Target, uroporphyrin-III C-methyltransferase: MDDYQLNMKRVYEKPEKEDGYRILVDRIWPRGVSKDKAAINEWAKEITPTSTIRKEFDHQPQKFEWFKQAYWTELTDNPRLEPFLIHVFEQLEQTPVTFVYAAKDEEFNHVVVLMDYIKTIKAT

Starting antibody Fv: VH: EVQLVQSGAEVKKPGSSVKVSCKASGGISFGDRISWVRQAPGQGLEWMGGISFGLGTTNYAQKFQGRVTITADESTSTAYMELSSLRSEDTAVYYCARSRGYYIFDGFDSWGQGTLVTVSS VL: NFMLTQPHSVSESPGKTVTISCTRSSGIKYFRLYYWYQQRPGSAPTTVIYRGDERPSGVPDRFSGSIDSSSNSASLTISGLKTEDEADYYCQSYSLSNKAFVFGGGTKLTVL

Predicted structure:
Amino acid sequence: MDDYQLNMKRVYEKPEKEDGYRILVDRIWPRGVSKDKAAINEWAKEITPTSTIRKEFDHQPQKFEWFKQAYWTELTDNPRLEPFLIHVFEQLEQTPVTFVYAAKDEEFNHVVVLMDYIKTIKAT
Amino acid sequence: EVQLVQSGAEVKKPGSSVKVSCKASGGISFGDRISWVRQAPGQGLEWMGGISFGLGTTNYAQKFQGRVTITADESTSTAYMELSSLRSEDTAVYYCARSRGYYIFDGFDSWGQGTLVTVSS
Amino acid sequence: NFMLTQPHSVSESPGKTVTISCTRSSGIKYFRLYYWYQQRPGSAPTTVIYRGDERPSGVPDRFSGSIDSSSNSASLTISGLKTEDEADYYCQSYSLSNKAFVFGGGTKLTVL
């Protein structure tokens, strides 16, 4: 029994059926996107980076390795992470799951970190 | 490839403390972690605690909380484990072990040679 | 909080295959947080499997790891057994909630 794929997609890209269950993983609602157009099934703001480490990172690629560790530390200390991960894995048994986000930098953002965390710990 | 080189064997009296060092000869990257694991004679492996280089975050097994202190000197790529209030049951080989990268849950990819600590009256 | 249970000993002949189990006391079928270490007598442990099934450089491909969610266990499989494989084998996992590593009790492999 194979699990479906976990993906990430900017919230400003067109929602597609293949996205499956769409989870917004930003702390604040994306500017310029209505609920109807975003087609969000779930908003998981409680597992997003705190303002402290977001402001220190400030989207600077040279700080990304530091940011990965800082955010990973926050995730590991967050009592809501394990229930969230189990929920995501349960969804992946039924449908694709797509983390949606607003950040313009698709390479150096918190969703890349979160995806790597999940891929590292998930049994195949 | 990193090699972990530990300080030499020690003989200690009950009630004293021991401090064991673990130097990473190839250096240690920001975010790497050093854990301490002990093995009493004829027994299995027992995790004591660890420290991340960079953030300095420590975590300890509950059994050793209050008796163990783990520190790091980033300039020398060296971790230290100090165990206080020694008892004869603390006689064991003490290993350091490294986890690569930022993930607190990653197991060990390198082990030190071990340091025998003997606690006798 | 969980425990990892391993058989105390296993034995098998050279050239054969052995599987060493590591059973977690509570069910987690989604995570691959399992590691395997080999310890020959008088020596420090060495890592033979990490993250469930990855082999470090220098570990022979006859060593493999797997996770069986239905039995809530991880396994180390050694095919083509050699006398040099005679050692103690420890599994390890990590408790996210306790932020602590947990070792199994160890398995003595005898190659007859």

The site was mostly helical. The heavy chain faced target Trp66, Gln69, Trp72 and Thr76, the light chain faced target Leu85, Phe89 and Glu93, and both reached target Thr120 and Ile121, just before the loop residues Lys122 and Ala123. Numbering is sequential along each chain. All structures and effects on binding here were computed predictions, not measurements.

The first variant combined heavy-chain F105M with light-chain R32V. In CDR-H3, Phe105 had rested on target Tyr117, Thr120 and Ile121. In CDR-L1, Arg32 had hydrogen-bonded to the backbone of target Lys119, Thr120 and Ile121 and lain along Ile121 to Ala123. This sequence was predicted to bind far more loosely. It could not be placed reliably, and neither replacement could be blamed individually.

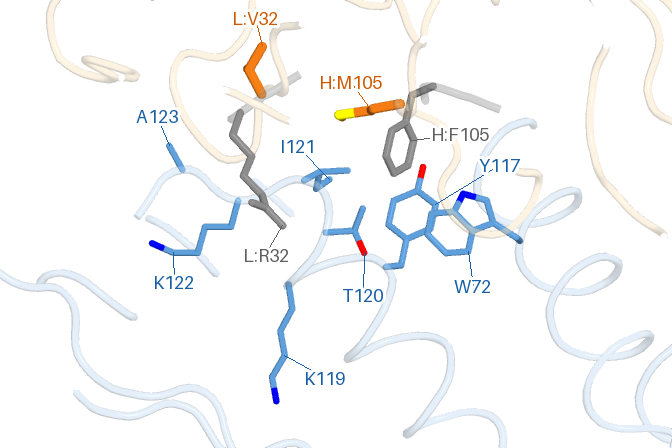
Light-chain R32V and heavy-chain F105M near target Tyr117 and Ile121, with old side chains gray, new ones orange and target residues blue. Here and below, any dashes link polar atoms that lie close in one sampled model; the discussion ignores those that don't recur across predictions.

Light-chain R32Q changed only the arginine that held the target backbone. With it in place, the binder was expected to bind far worse than the start, still the running best. No dependable pose emerged, suggesting that a shorter, neutral hydrogen-bond donor could not stand in for arginine.

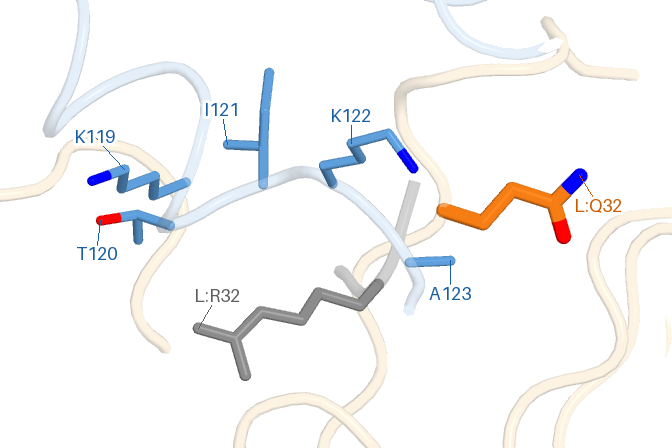
Light-chain R32Q beside target Lys119 to Ala123.

Light-chain R32P put proline at the same contact. The computed verdict was a severely impaired binder, again without a trustworthy pose. Arginine plausibly suited the exposed carbonyls at the target helix's end, to which proline can donate no hydrogen bond.

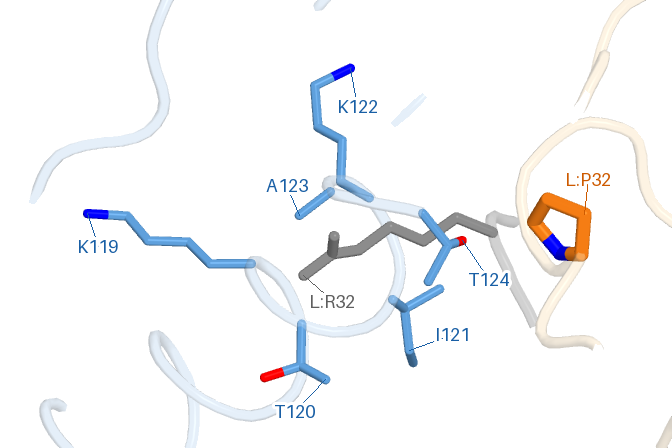
Light-chain R32P beside target Lys119 to Thr124.

Light-chain L96T replaced a CDR-L3 leucine that only grazed target Thr76, Glu82 and Tyr117. According to the prediction, it made the binder worse at holding the target. The pose was uncertain, and such faint original contacts did not explain the loss.

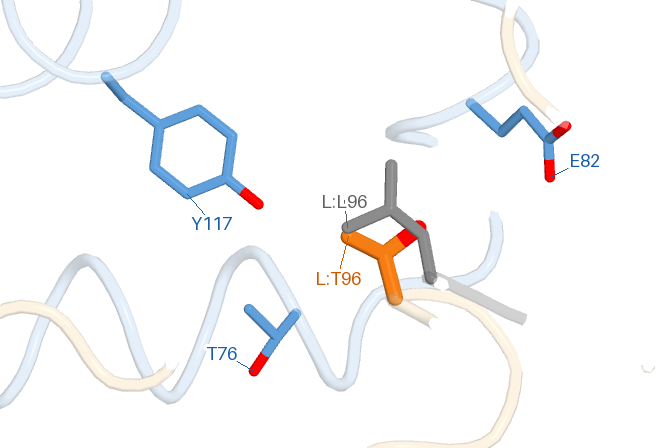
Light-chain L96T near target Thr76, Glu82 and Tyr117.

Light-chain Y30G removed a CDR-L1 ring that lay against target Phe89, Glu90 and Glu93 and hydrogen-bonded to Glu93. The sequence was predicted to bind more tightly and became the running best. Glycine kept the backbone hydrogen bond to target Ala123, while light-chain Ile28 settled onto target Leu85, Ile86 and Phe89. Losing the ring may have let the loop reach that hydrophobic patch.

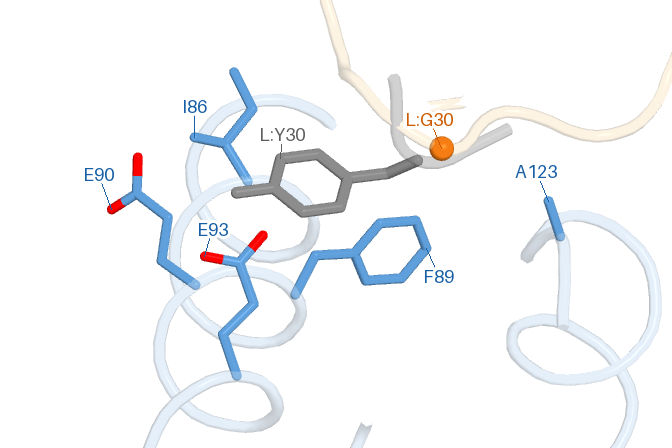
Light-chain Y30G near target Phe89, Glu93 and Ala123.

Heavy-chain I104S and light-chain F31I changed residues touching target Thr76 and Ile121, respectively. With both in place, modelled binding was better, and both were carried forward. The serine scarcely reached Thr76, the isoleucine kept Ile121, and heavy-chain Tyr102 gained target Trp72. Smaller side chains perhaps eased the fit, though their contributions could not be separated.

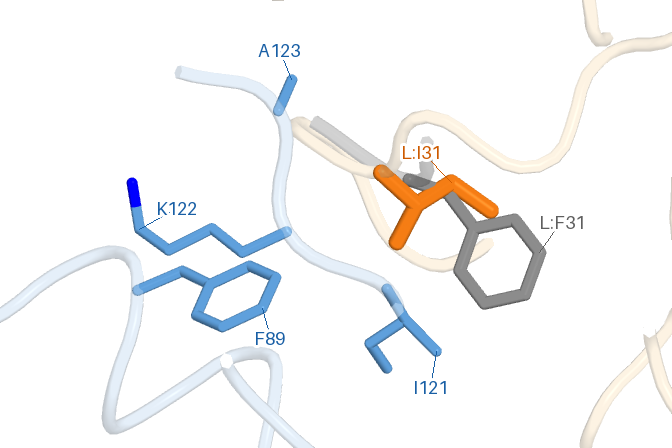
Light-chain F31I near target Phe89 and Ile121.

Light-chain L33Q and S97D replaced a leucine on target Ile121 and a serine skimming target Glu82. The predicted verdict was a greatly impaired binder. Glutamine kept Ile121 and hydrogen-bonded to the target Thr120 backbone, while aspartate sat near Glu82. Polarity at a hydrophobic contact, charge repulsion or both could have been responsible.

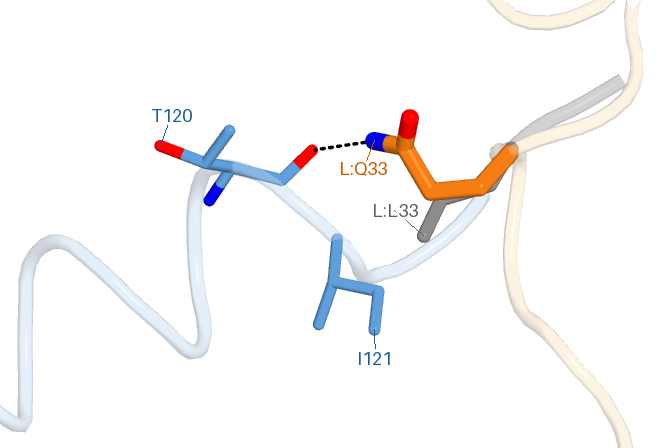
Light-chain L33Q beside target Thr120 and Ile121.

Heavy-chain S104N and light-chain S97P changed serines that brushed target Thr76 and Glu82. By prediction, the pair held the target about as well as the running best and was not kept. Asparagine hydrogen-bonded to Thr76 and proline leaned on Glu82, apparently without net benefit.

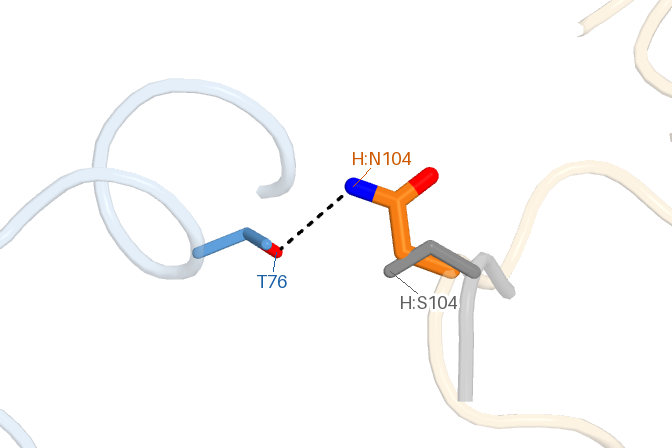
Heavy-chain S104N beside target Thr76.

Light-chain L33I exchanged the leucine on target Ile121 for its isomer. This sequence was computed to bind far more loosely. Isoleucine still touched Ile121, so the contacts offered no explanation. Together with the glutamine variant, this suggested that leucine's particular shape mattered.

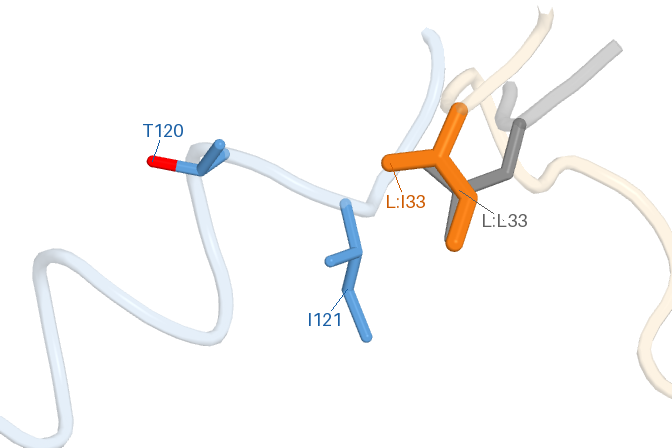
Light-chain L33I beside target Thr120 and Ile121.

Heavy-chain L55Q replaced a CDR-H2 leucine on target Gln69, and light-chain G30Q the glycine bonded to target Ala123. With these in place, expected binding was about the same, and the running best stood. The heavy-chain glutamine largely let go of Gln69, while the light-chain one met target Phe89 and hydrogen-bonded to Glu93. The effects may have cancelled, or both been small.

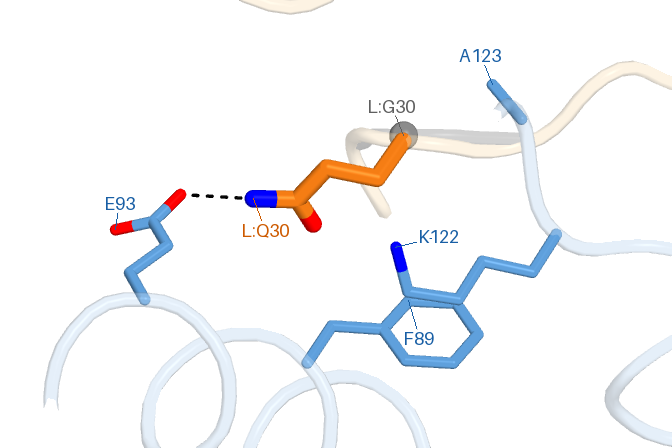
Light-chain G30Q near target Phe89, Glu93 and Ala123.

Light-chain K29Y and G30Y replaced a lysine grazing target Phe89 and that same glycine. The modelled verdict was an impaired binder. Light-chain Tyr29 made little contact, while Tyr30 regained target Phe89 and Glu93. This fitted the idea that a ring at position 30 was costly despite its contacts, although K29Y may have contributed.

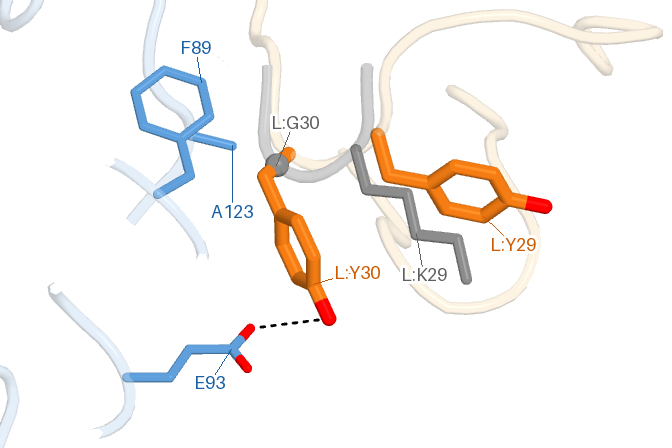
Light-chain K29Y and G30Y near target Phe89, Glu93 and Ala123.

Light-chain I31Q and R51L changed the isoleucine on target Ile121 and a CDR-L2 arginine just reaching target Thr120. According to the prediction, they made the binder worse at holding the target. Leucine settled against Thr120, but glutamine only skimmed Ile121. Weakening that hydrophobic contact was one plausible cause.

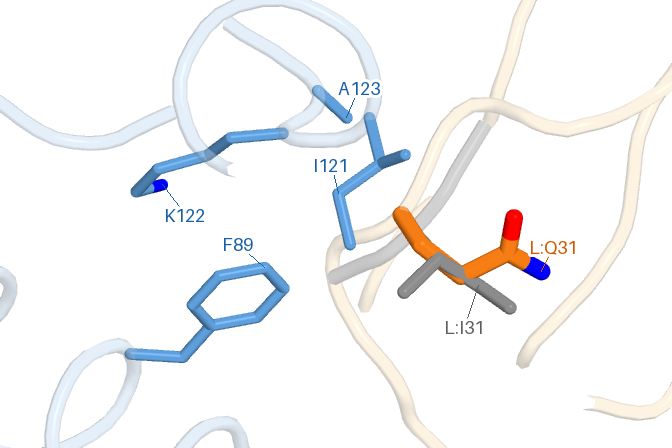
Light-chain I31Q near target Phe89 and Ile121.

Heavy-chain S104N returned with light-chain S97K, at the serines near target Thr76 and Glu82. Predicted tightness was essentially unchanged, and neither was retained. Asparagine touched Thr76, but lysine formed no salt bridge with Glu82, so the opposite charge seemingly went unused.

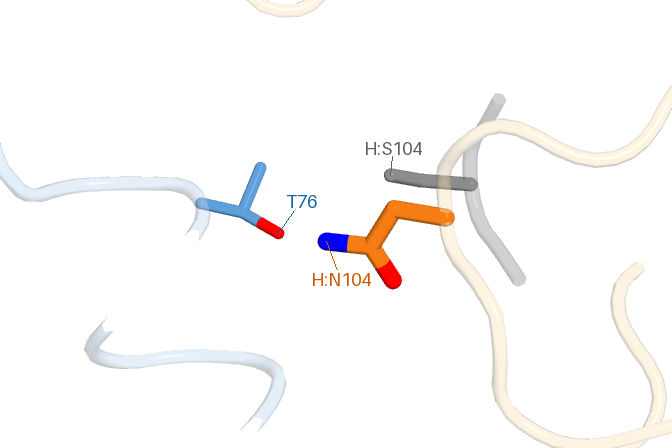
Heavy-chain S104N next to target Thr76.

Light-chain I28Y and I31W replaced two isoleucines, the first on target Glu82, Leu85, Ile86 and Phe89, the second on target Ile121. With both rings in place, the binder was expected to bind far worse. Tyrosine lost Glu82 and Leu85, and although tryptophan kept Ile121, light-chain Arg32 stopped packing against it. The added bulk probably disturbed how CDR-L1 sat.

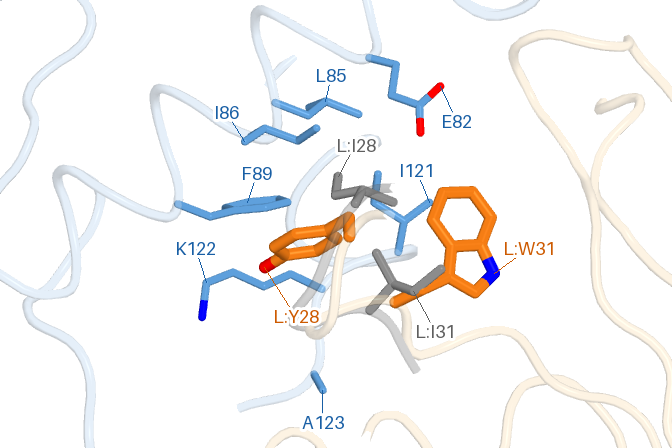
Light-chain I28Y and I31W near target Leu85, Ile86, Phe89 and Ile121.

Heavy-chain T57K and D106F changed CDR-H2 and CDR-H3 residues with no lasting target contact. The computed verdict was an improved binder, which became the running best. Lysine formed a salt bridge with target Asp77, and phenylalanine covered target Tyr117, Thr120 and Ile121. Either addition could have outweighed heavy-chain Tyr103 losing target Trp72 and Asp116.

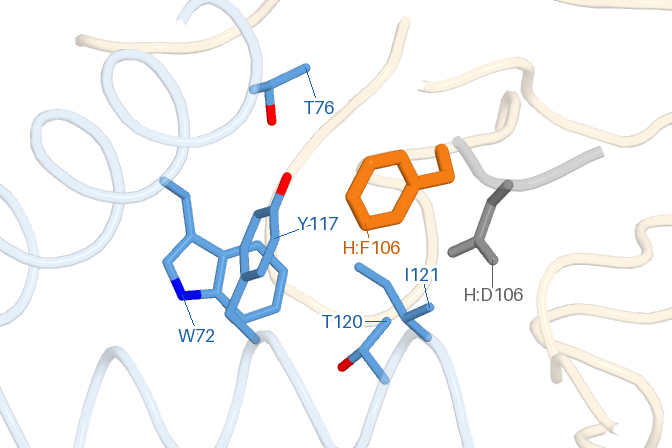
Heavy-chain D106F near target Tyr117, Thr120 and Ile121.

Heavy-chain F105L and light-chain K29S replaced a ring now on target Trp72 and a lysine brushing target Lys122. The prediction made this variant worse at holding the target. Leucine touched target Trp72 and Thr76, serine hardly touched anything, and heavy-chain Phe106 and light-chain Leu33 both lost target Thr120. The ring may have helped position its neighbors, but its effect was not isolated.

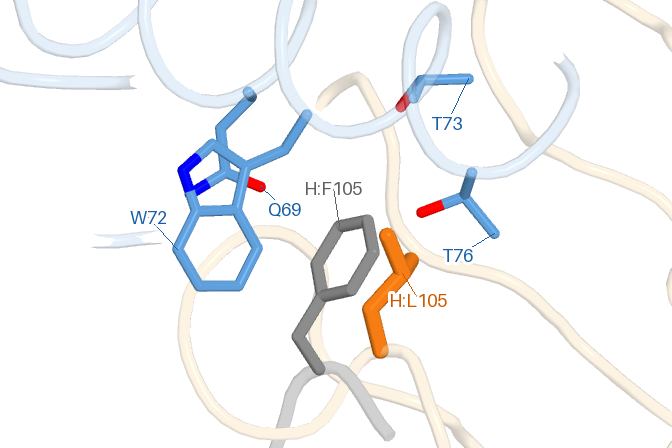
Heavy-chain F105L near target Trp72 and Thr76.

Heavy-chain Y103V and S104G shrank two CDR-H3 residues that by then had no persistent target contact. The sequence was predicted to bind more tightly, and both were kept. Valine met target Trp72, glycine stayed clear, and heavy-chain Tyr102 gained hydrogen bonds involving backbone with target Gln69 and Trp72. A trimmer loop probably fitted the helix better.

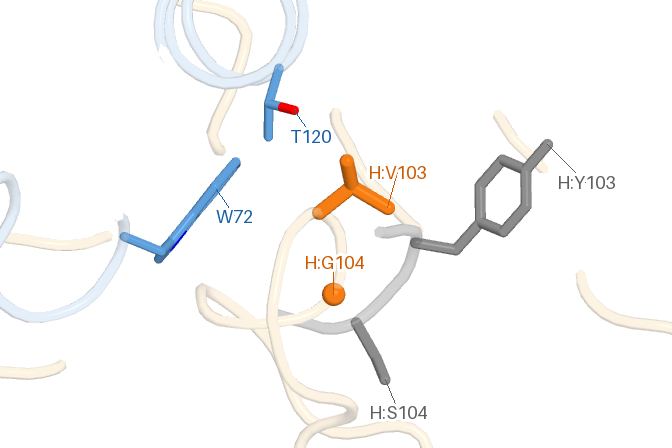
Heavy-chain Y103V and S104G near target Trp72 and Thr120.

That variant was the overall best, with a confidently modelled interface and far better predicted binding than the start. It carried heavy-chain T57K, Y103V, I104G and D106F, plus light-chain Y30G and F31I.

Final sequence: VH: EVQLVQSGAEVKKPGSSVKVSCKASGGISFGDRISWVRQAPGQGLEWMGGISFGLGKTNYAQKFQGRVTITADESTSTAYMELSSLRSEDTAVYYCARSRGYVGFFGFDSWGQGTLVTVSS VL: NFMLTQPHSVSESPGKTVTISCTRSSGIKGIRLYYWYQQRPGSAPTTVIYRGDERPSGVPDRFSGSIDSSSNSASLTISGLKTEDEADYYCQSYSLSNKAFVFGGGTKLTVL

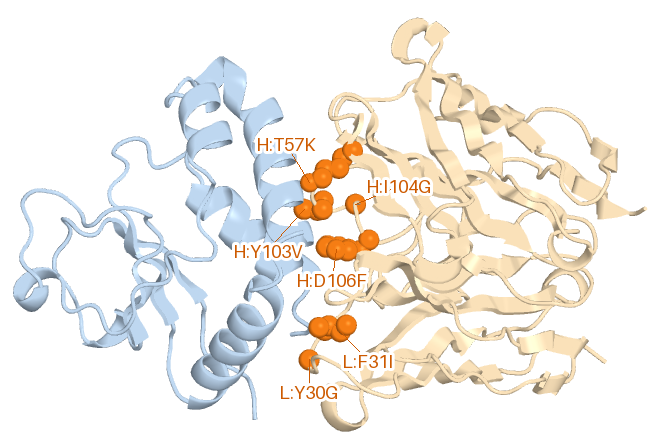
The final complex, with the target pale blue, the binder pale orange and side chains differing from the start as orange spheres.

In the light chain, the predictions favored Arg32 at the end of the target helix, Ile31 and Leu33 on target Ile121, Ile28 on target Leu85, Ile86 and Phe89, and glycine at position 30. In the heavy chain, they favored aromatics at 102, 105 and 106 around target Trp72, smaller residues at 103 and 104, and Lys57 opposite target Asp77. Several of these preferences rested on paired replacements, and heavy-chain Tyr102 was never varied.

The clearest things to avoid were replacing light-chain Arg32, Leu33 or Leu96 and putting tyrosine at light-chain position 30. Paired variants also argued against large rings at light-chain 28 and 31, a polar side chain at 31, and an acid beside target Glu82.